The target was a DUF86 domain-containing protein from Methanoregula sp., or possibly one domain of it: MSGRNTLELIHGILTEITKVSRLIEGYQYEDFYRDEQTYTMVTGCIRNLDTMARQMPTIIQVKYALLPWKELAALEEEVAHADTVTRPGVIWRICTETLPRIQPLVENLIEELEK

The starting binder was a nanobody: QVQLVESGGGLVQPGGSLRLSCAASGFTSSIKVMAWFRQAPGKEREGVSWLLLKGGVPTYVDSVKDRFTISRHNANNTVYLQMNMLKPEDTAIYYCAAKLSIGNVLYPDAYDYWGQGTQVTVSS

Here is the predicted structure of the unmutated complex.
């Protein structure tokens, strides 16, 4: 994986995180739970984040160990282990807690790599 | 130049608490990561906690997670390590370190500035 491809993956991760933020802007859980289109789009973003984190070369994950690569690469499994009743709550927590915590880490990495 | 000065070490009983401080001075605007490392007798220096200054994101080694808290005082460029539920295996010299980039934070040799260290002794 070249450095250009790595930077493209990291930008892709930020794009998906910010897309989730925009999709749920102003929402309460009840709004999210009842909005089938947004729910589907957010679920797709989570799948994309998982895929991109798993594509990140091991040498990059070791070099930038402050980023939670394993947590990102586990998002789809976390959603899949939830049953139908609890799954929307798991997805909501990812959108409102997990991804906002990760976003500044990704932004710092992009800043460092682009100088 | 950046200068780091630790304080707050001491002798404490198991289960006790200590708060370490690291005051940074000089060209501190270039610092990206502040970290705490420790070195027990006969062991290599190991990372304990890291703070990404932009965004204020903390990270911990598993052995101290939920017991230690790294935080920062905005006005003074001072980083703290609150250590709770201390155990004899936490006995070490604790070092504050600063890094100008976010890569290779696990490797002590990659850090740009170091404090003098402060002794923490947890003794029954």
């Amino acid at each position: 994986m070249s450095g250009r491809n790595t930077l493209e993956l990291i930008h892709g991760i930020l794009t998906e995180i910010t897309k989730v933020s925009r999709l749920i802007e102003g929402y309460q859980y009840e709004d999210f739970y009842r909005d089938e289109q947004t729910y589907t789009m957010v679920t797709g973003c989570i799948r994309n984040l998982d895929t991109m984190a798993r594509q990140m070369p091991t040498i990059i994950q070791v070099k930038y160990a402050l980023l939670p690569w394993k947590e990102l690469a586990a998002l789809e499994e976390e959603v899949a282990h939830a049953d139908t009743v609890t799954r929307p709550g798991v997805i909501w927590r990812i959108c409102t807690e997990t991804l906002p915590r990760i976003q500044p880490l990704v932004e710092n990495l992009i800043e460092e790599l682009e100088k | 130049q950046v200068q780091l000065v630790e304080s707050g070490g001491g002798l404490v009983q198991p289960g006790g608490s200590l708060r370490l401080s690291c005051a940074a001075s000089g060209f501190t605007s270039s610092i990206k990561v502040m970290a705490w490392f420790r070195q027990a007798p006969g062991k290599e220096r190991e990372g304990v906690s890291w703070l990404l200054l932009k965004g204020g994101v903390p990270t911990y080694v598993d052995s101290v997670k939920d017991r230690f808290t790294i935080s920062r005082h905005n006005a003074n460029n001072t980083v703290y390590l609150q250590m709770n539920m201390l155990k004899p295996e936490d006995t070490a010299i604790y070092y504050c370190a600063a890094k100008l980039s976010i890569g290779n934070v696990l490797y002590p040799d990659a850090y740009d500035y170091w404090g003098q260290g402060t002794q923490v002794t947890v003794s029954s």

Numbering runs sequentially along each chain, without an antibody scheme. All structures and outcomes described here were computed, and none was measured.

The site joined two stretches of the target: a helix end and loop from Val62 to Leu67, and a largely helical segment from Arg101 to Lys115. Binder Val33, Trp50, Thr59 and Val105 gathered around target Leu66. In the binder's CDR2 loop, Leu52, Lys54 and Val57 lay along the helical segment, while in CDR3, Ile102 spanned both stretches and Asn104 made a backbone hydrogen bond with target Lys63. Binder Lys32 and Lys54 formed salt bridges with target Glu111.

## Variant 1: Leu52

Changing leucine 52 to tyrosine in CDR2 made the design rank far lower than the start. The leucine had rested against target Leu105 and Asn108. The variant could not be placed reliably, perhaps because a rigid phenol ring needed more room.

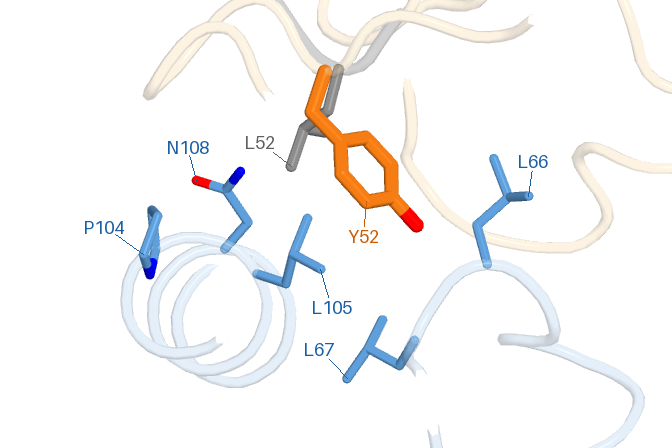
Leucine 52 (gray) to tyrosine (orange), with target residues including Leu66, Leu105 and Asn108 in blue. The close-ups each come from a single predicted structure, whose polar contacts are dashed; only those that persist from model to model count as bonds in the text.

## Variant 2: Ser101

Substituting serine 101 to tyrosine in CDR3 was strongly disfavored by the calculation. The serine had only grazed target Glu112. Crowding by the larger ring was plausible, but no dependable binding geometry emerged to show it.

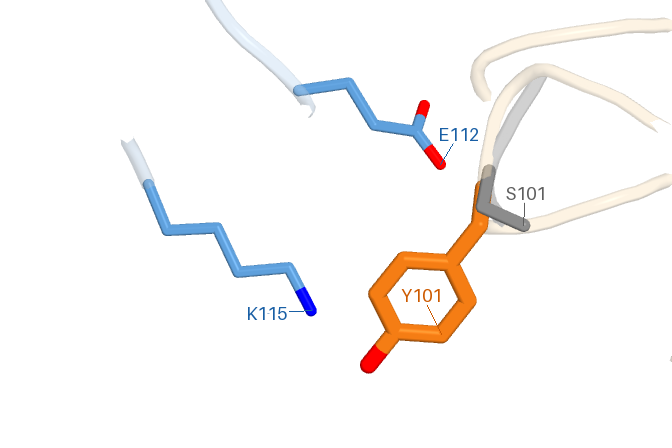
Serine 101 to tyrosine, overlaid on the earlier pose beside target Glu112 and Lys115.

## Variant 3: Gly56

With glycine 56 changed to asparagine in CDR2, the variant outperformed the start in silico and became the best design so far. Neither residue touched the target consistently, and binder Val33 lost its contact with target Leu66, so the contacts did not explain the gain. Asn56 was carried forward.

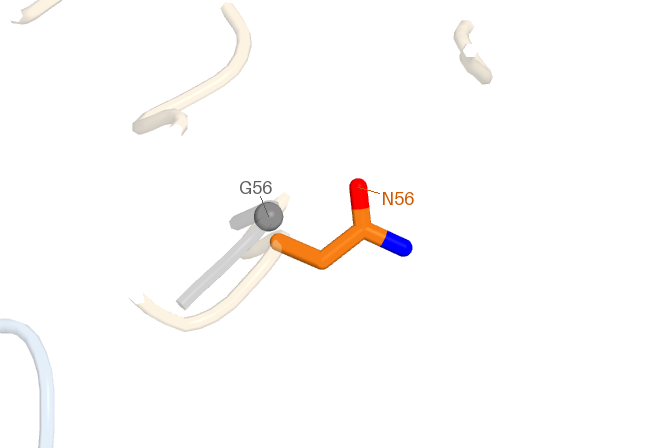
Glycine 56 to asparagine, with no target residue near enough to draw.

## Variant 4: Val57

Valine 57 to arginine, in CDR2, ranked far below the best design so far. The valine had made nonpolar contact with target Pro104 and Leu105. A long, charged side chain probably suited that patch poorly, although the variant's placement remained uncertain.

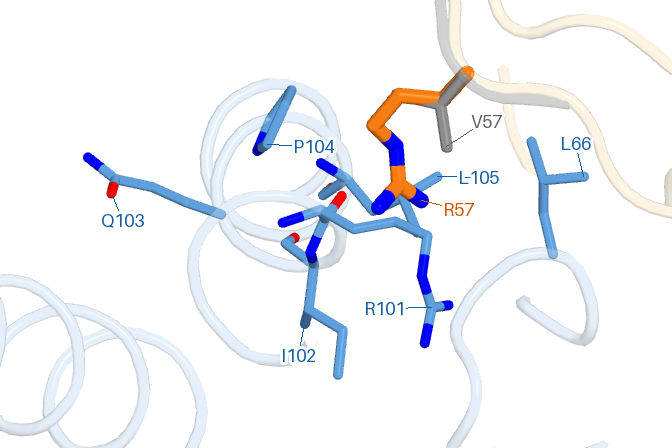
Valine 57 to arginine, overlaid on the earlier pose near target Arg101, Pro104 and Leu105.

## Variant 5: Leu52

The substitution of leucine 52 to glycine made the modelled interaction much weaker. In the best design so far, the leucine touched target Leu66, Leu105 and Asn108, whereas glycine merely brushed Leu66. Binder Lys54 gained contact with target Glu107 but lost its backbone hydrogen bond to Asn108. Removing the side chain probably left a hydrophobic space unfilled.

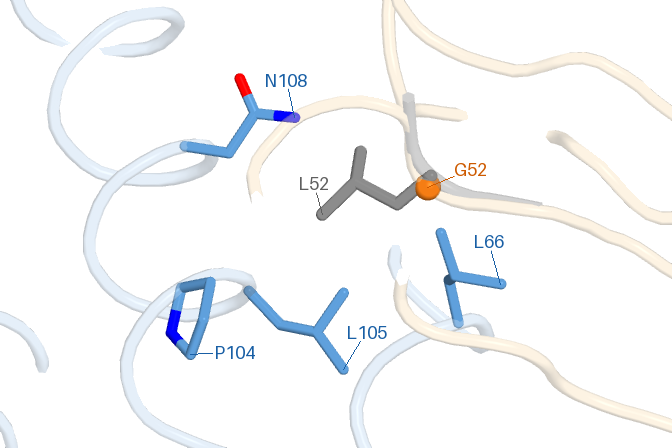
Leucine 52 to glycine, with target Leu66, Pro104, Leu105 and Asn108.

## Variant 6: Leu52

Changing leucine 52 to phenylalanine lowered predicted affinity. The ring kept the contacts with target Leu66 and Leu105 but lost Asn108. Both side chains are hydrophobic, which suggested that shape mattered as well as nonpolar character.

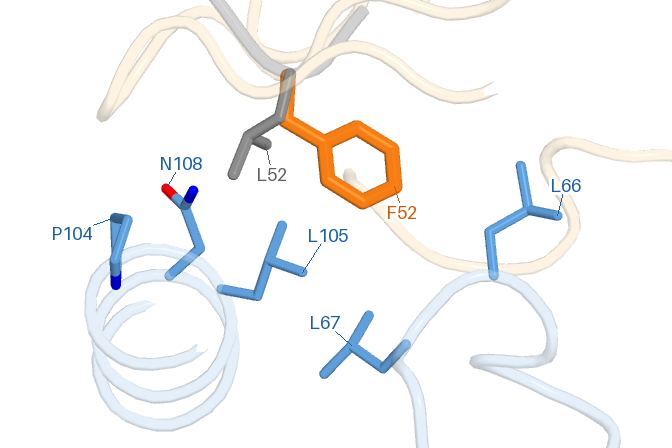
Leucine 52 to phenylalanine, near target Leu66, Leu105 and Asn108.

## Variant 7: Val57

The valine 57 to tyrosine variant underperformed in silico. Tyrosine kept target Leu105 but traded Pro104 for Arg101, while binder Ile102 gained packing against target Glu112. The new contacts apparently did not make up for valine's compact fit.

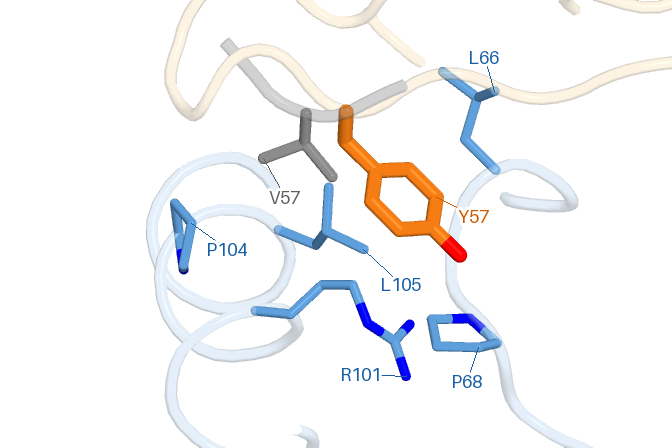
Valine 57 to tyrosine, near target Arg101, Pro104 and Leu105.

## Variant 8: Ile102

When isoleucine 102 was changed to tyrosine in CDR3, predicted affinity was much lower. The isoleucine had nestled among target Tyr64, Asn108 and Leu109, with a backbone hydrogen bond to Glu112. No trustworthy complex was obtained, possibly because a flat ring could not fit where the branched side chain had.

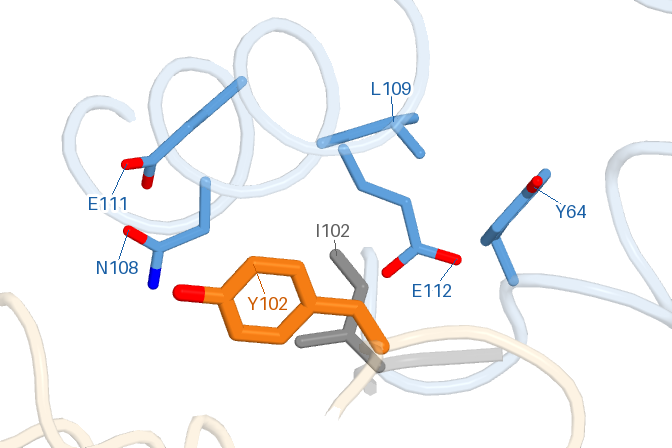
Isoleucine 102 to tyrosine, near target Tyr64, Asn108, Leu109 and Glu112.

## Variant 9: Val57

Valine 57 to glutamine was disfavored by the calculation. Glutamine kept target Leu105 and hydrogen-bonded to Arg101, but gave up Pro104. Elsewhere, binder Val33 regained target Leu66, and binder Leu52 lost target Asn108. As with tyrosine, reaching Arg101 seemed a poor exchange for covering the proline.

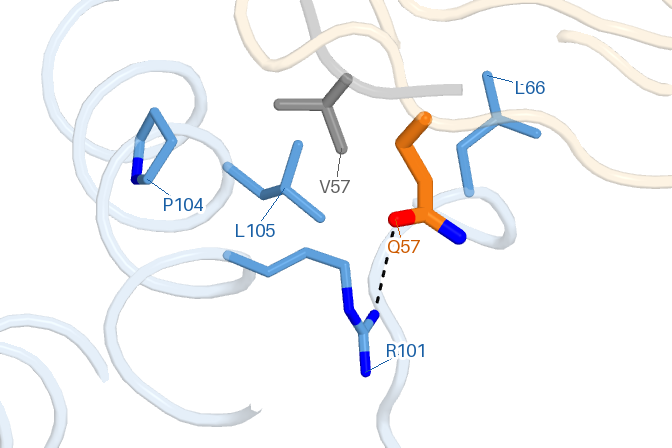
Valine 57 to glutamine, with target Leu66, Arg101, Pro104 and Leu105.

## Variant 10: Tyr107

Changing tyrosine 107 to histidine in CDR3 left the ranking about level, and the substitution was not kept. Tyrosine's glancing contact with target Val62 disappeared, and binder Leu52 picked up target Pro104. Position 107 appeared to be peripheral.

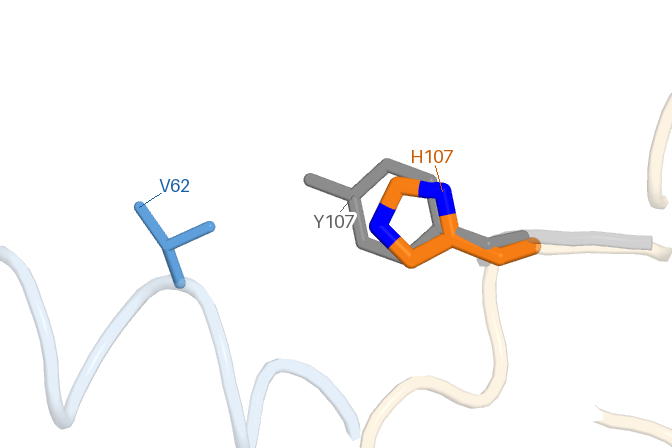
Tyrosine 107 to histidine, with target Val62.

## Variant 11: Leu52

The leucine 52 to tryptophan variant underperformed in silico by a wide margin. Leucine's packing against target Leu66, Leu105 and Asn108 gave way to an uncertain arrangement. The bulky indole probably exceeded the available space, in keeping with the other aromatic replacements.

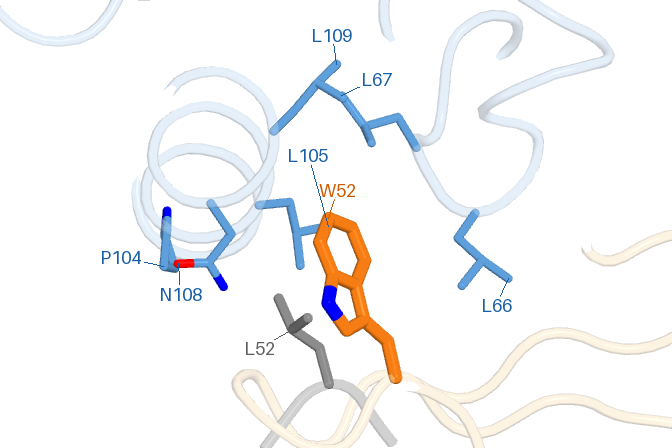
Leucine 52 to tryptophan, near target Leu66, Leu105, Asn108 and Leu109.

## Variant 12: Tyr107

With tyrosine 107 changed to asparagine, predicted affinity was essentially unchanged, and tyrosine was retained. Again the faint touch on target Val62 vanished and binder Leu52 gained target Pro104. An aromatic ring therefore seemed dispensable here.

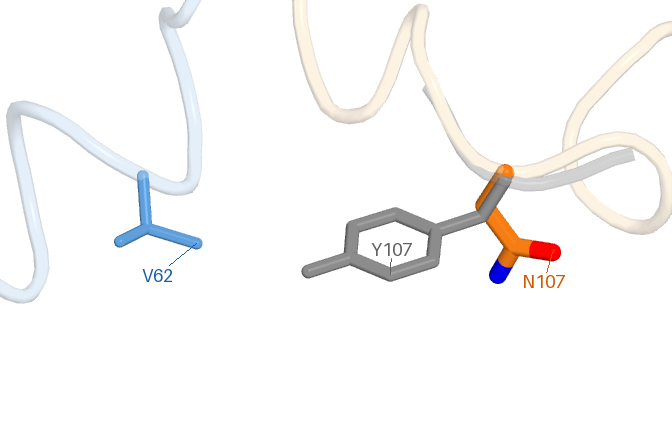
Tyrosine 107 to asparagine, with target Val62.

## Variant 13: Ile102

Isoleucine 102 to histidine ranked far lower than the best design so far. No reliable binding mode replaced isoleucine's contacts with target Tyr64, Asn108, Leu109 and Glu112. Histidine, like tyrosine, is flat and partly polar, and probably matched this largely hydrophobic spot poorly.

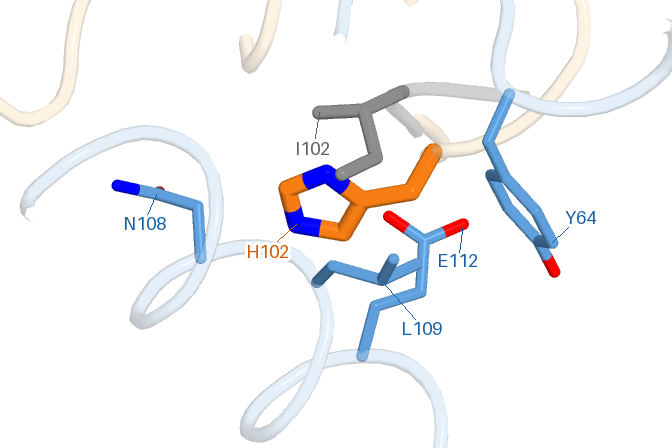
Isoleucine 102 to histidine, overlaid on the earlier pose with target Tyr64, Asn108, Leu109 and Glu112.

## Variant 14: Trp50

After tryptophan 50 was changed to isoleucine in CDR2, the modelled interaction became far weaker. The indole had lain against target Leu66, which isoleucine scarcely reached, and binder Leu106 also lost its contact with target Ala65. This position seemed to need a broad side chain with long reach.

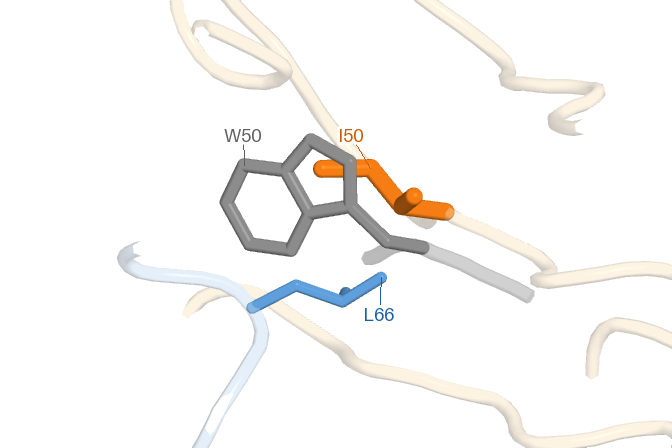
Tryptophan 50 to isoleucine, with target Leu66.

## Variant 15: Lys54

Lysine 54 to histidine, in CDR2, ranked lower. Histidine still touched and hydrogen-bonded to target Asn108, and binder Val33 regained target Leu66, but the salt bridge from position 54 to target Glu111 was gone. That loss was the likely cost of a shorter, mostly uncharged side chain.

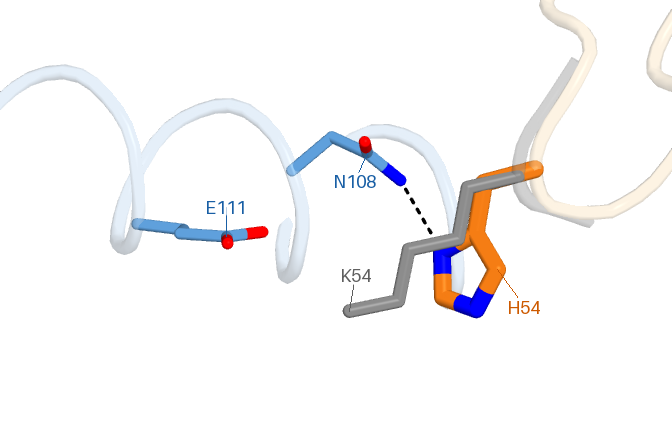
Lysine 54 to histidine, with target Asn108 and Glu111.

## Variant 16: Gly103

Changing glycine 103 to alanine in CDR3 was favored by the calculation, and the substitution was kept. Glycine had only skimmed target Lys63, Tyr64 and Glu112, whereas alanine settled against Lys63 and Tyr64. Binder Ser101 gained a hydrogen bond to target Glu112, although binder Lys54 lost its packing against target Asn108. The added methyl group may have filled a small gap and steadied the loop.

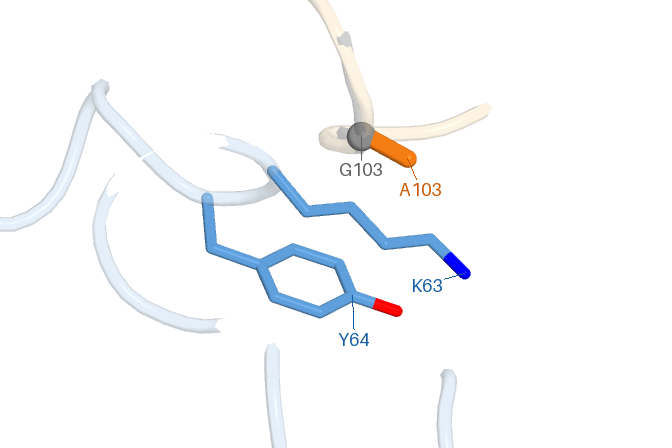
Glycine 103 to alanine, with target Lys63 and Tyr64.

## The resulting design

The best design overall combined glycine 56 to asparagine with glycine 103 to alanine: QVQLVESGGGLVQPGGSLRLSCAASGFTSSIKVMAWFRQAPGKEREGVSWLLLKGNVPTYVDSVKDRFTISRHNANNTVYLQMNMLKPEDTAIYYCAAKLSIANVLYPDAYDYWGQGTQVTVSS

It ranked far higher than the start, and its interface was predicted with moderate confidence. Binder Lys32 no longer paired with target Glu111 and lay near target Lys115, a possible source of repulsion.

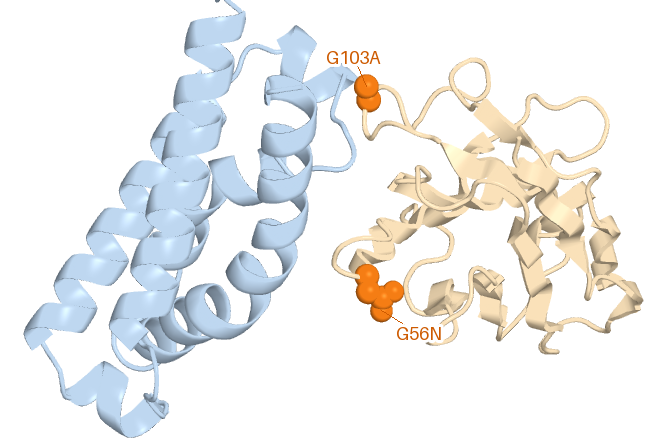
The final complex, with the target pale blue, the binder pale orange, and the side chains of binder Asn56 and Ala103 as orange spheres.

## What the target wanted

The predictions favored closely fitted nonpolar side chains at the center of the interface. On the binder, that meant a broad Trp50 over target Leu66, a medium-sized aliphatic Leu52 among target Leu66, Leu105 and Asn108, and a compact Val57 on target Pro104 and Leu105. In CDR3, it meant a branched Ile102 against target Tyr64 and Leu109, and a small Ala103 against target Lys63 and Tyr64.

Around this center, the favored design kept a positive charge at binder position 54 for target Glu111, along with hydrogen bonds to target Lys63, Asn108 and Glu112. Asparagine was preferred to glycine at binder position 56 for no evident reason, while position 107 tolerated both replacements tried.

The predictions disfavored shrinking binder Trp50 or Leu52, exchanging Lys54 for histidine, placing long polar side chains at position 57, and every aromatic ring tried at positions 52, 57, 101 and 102.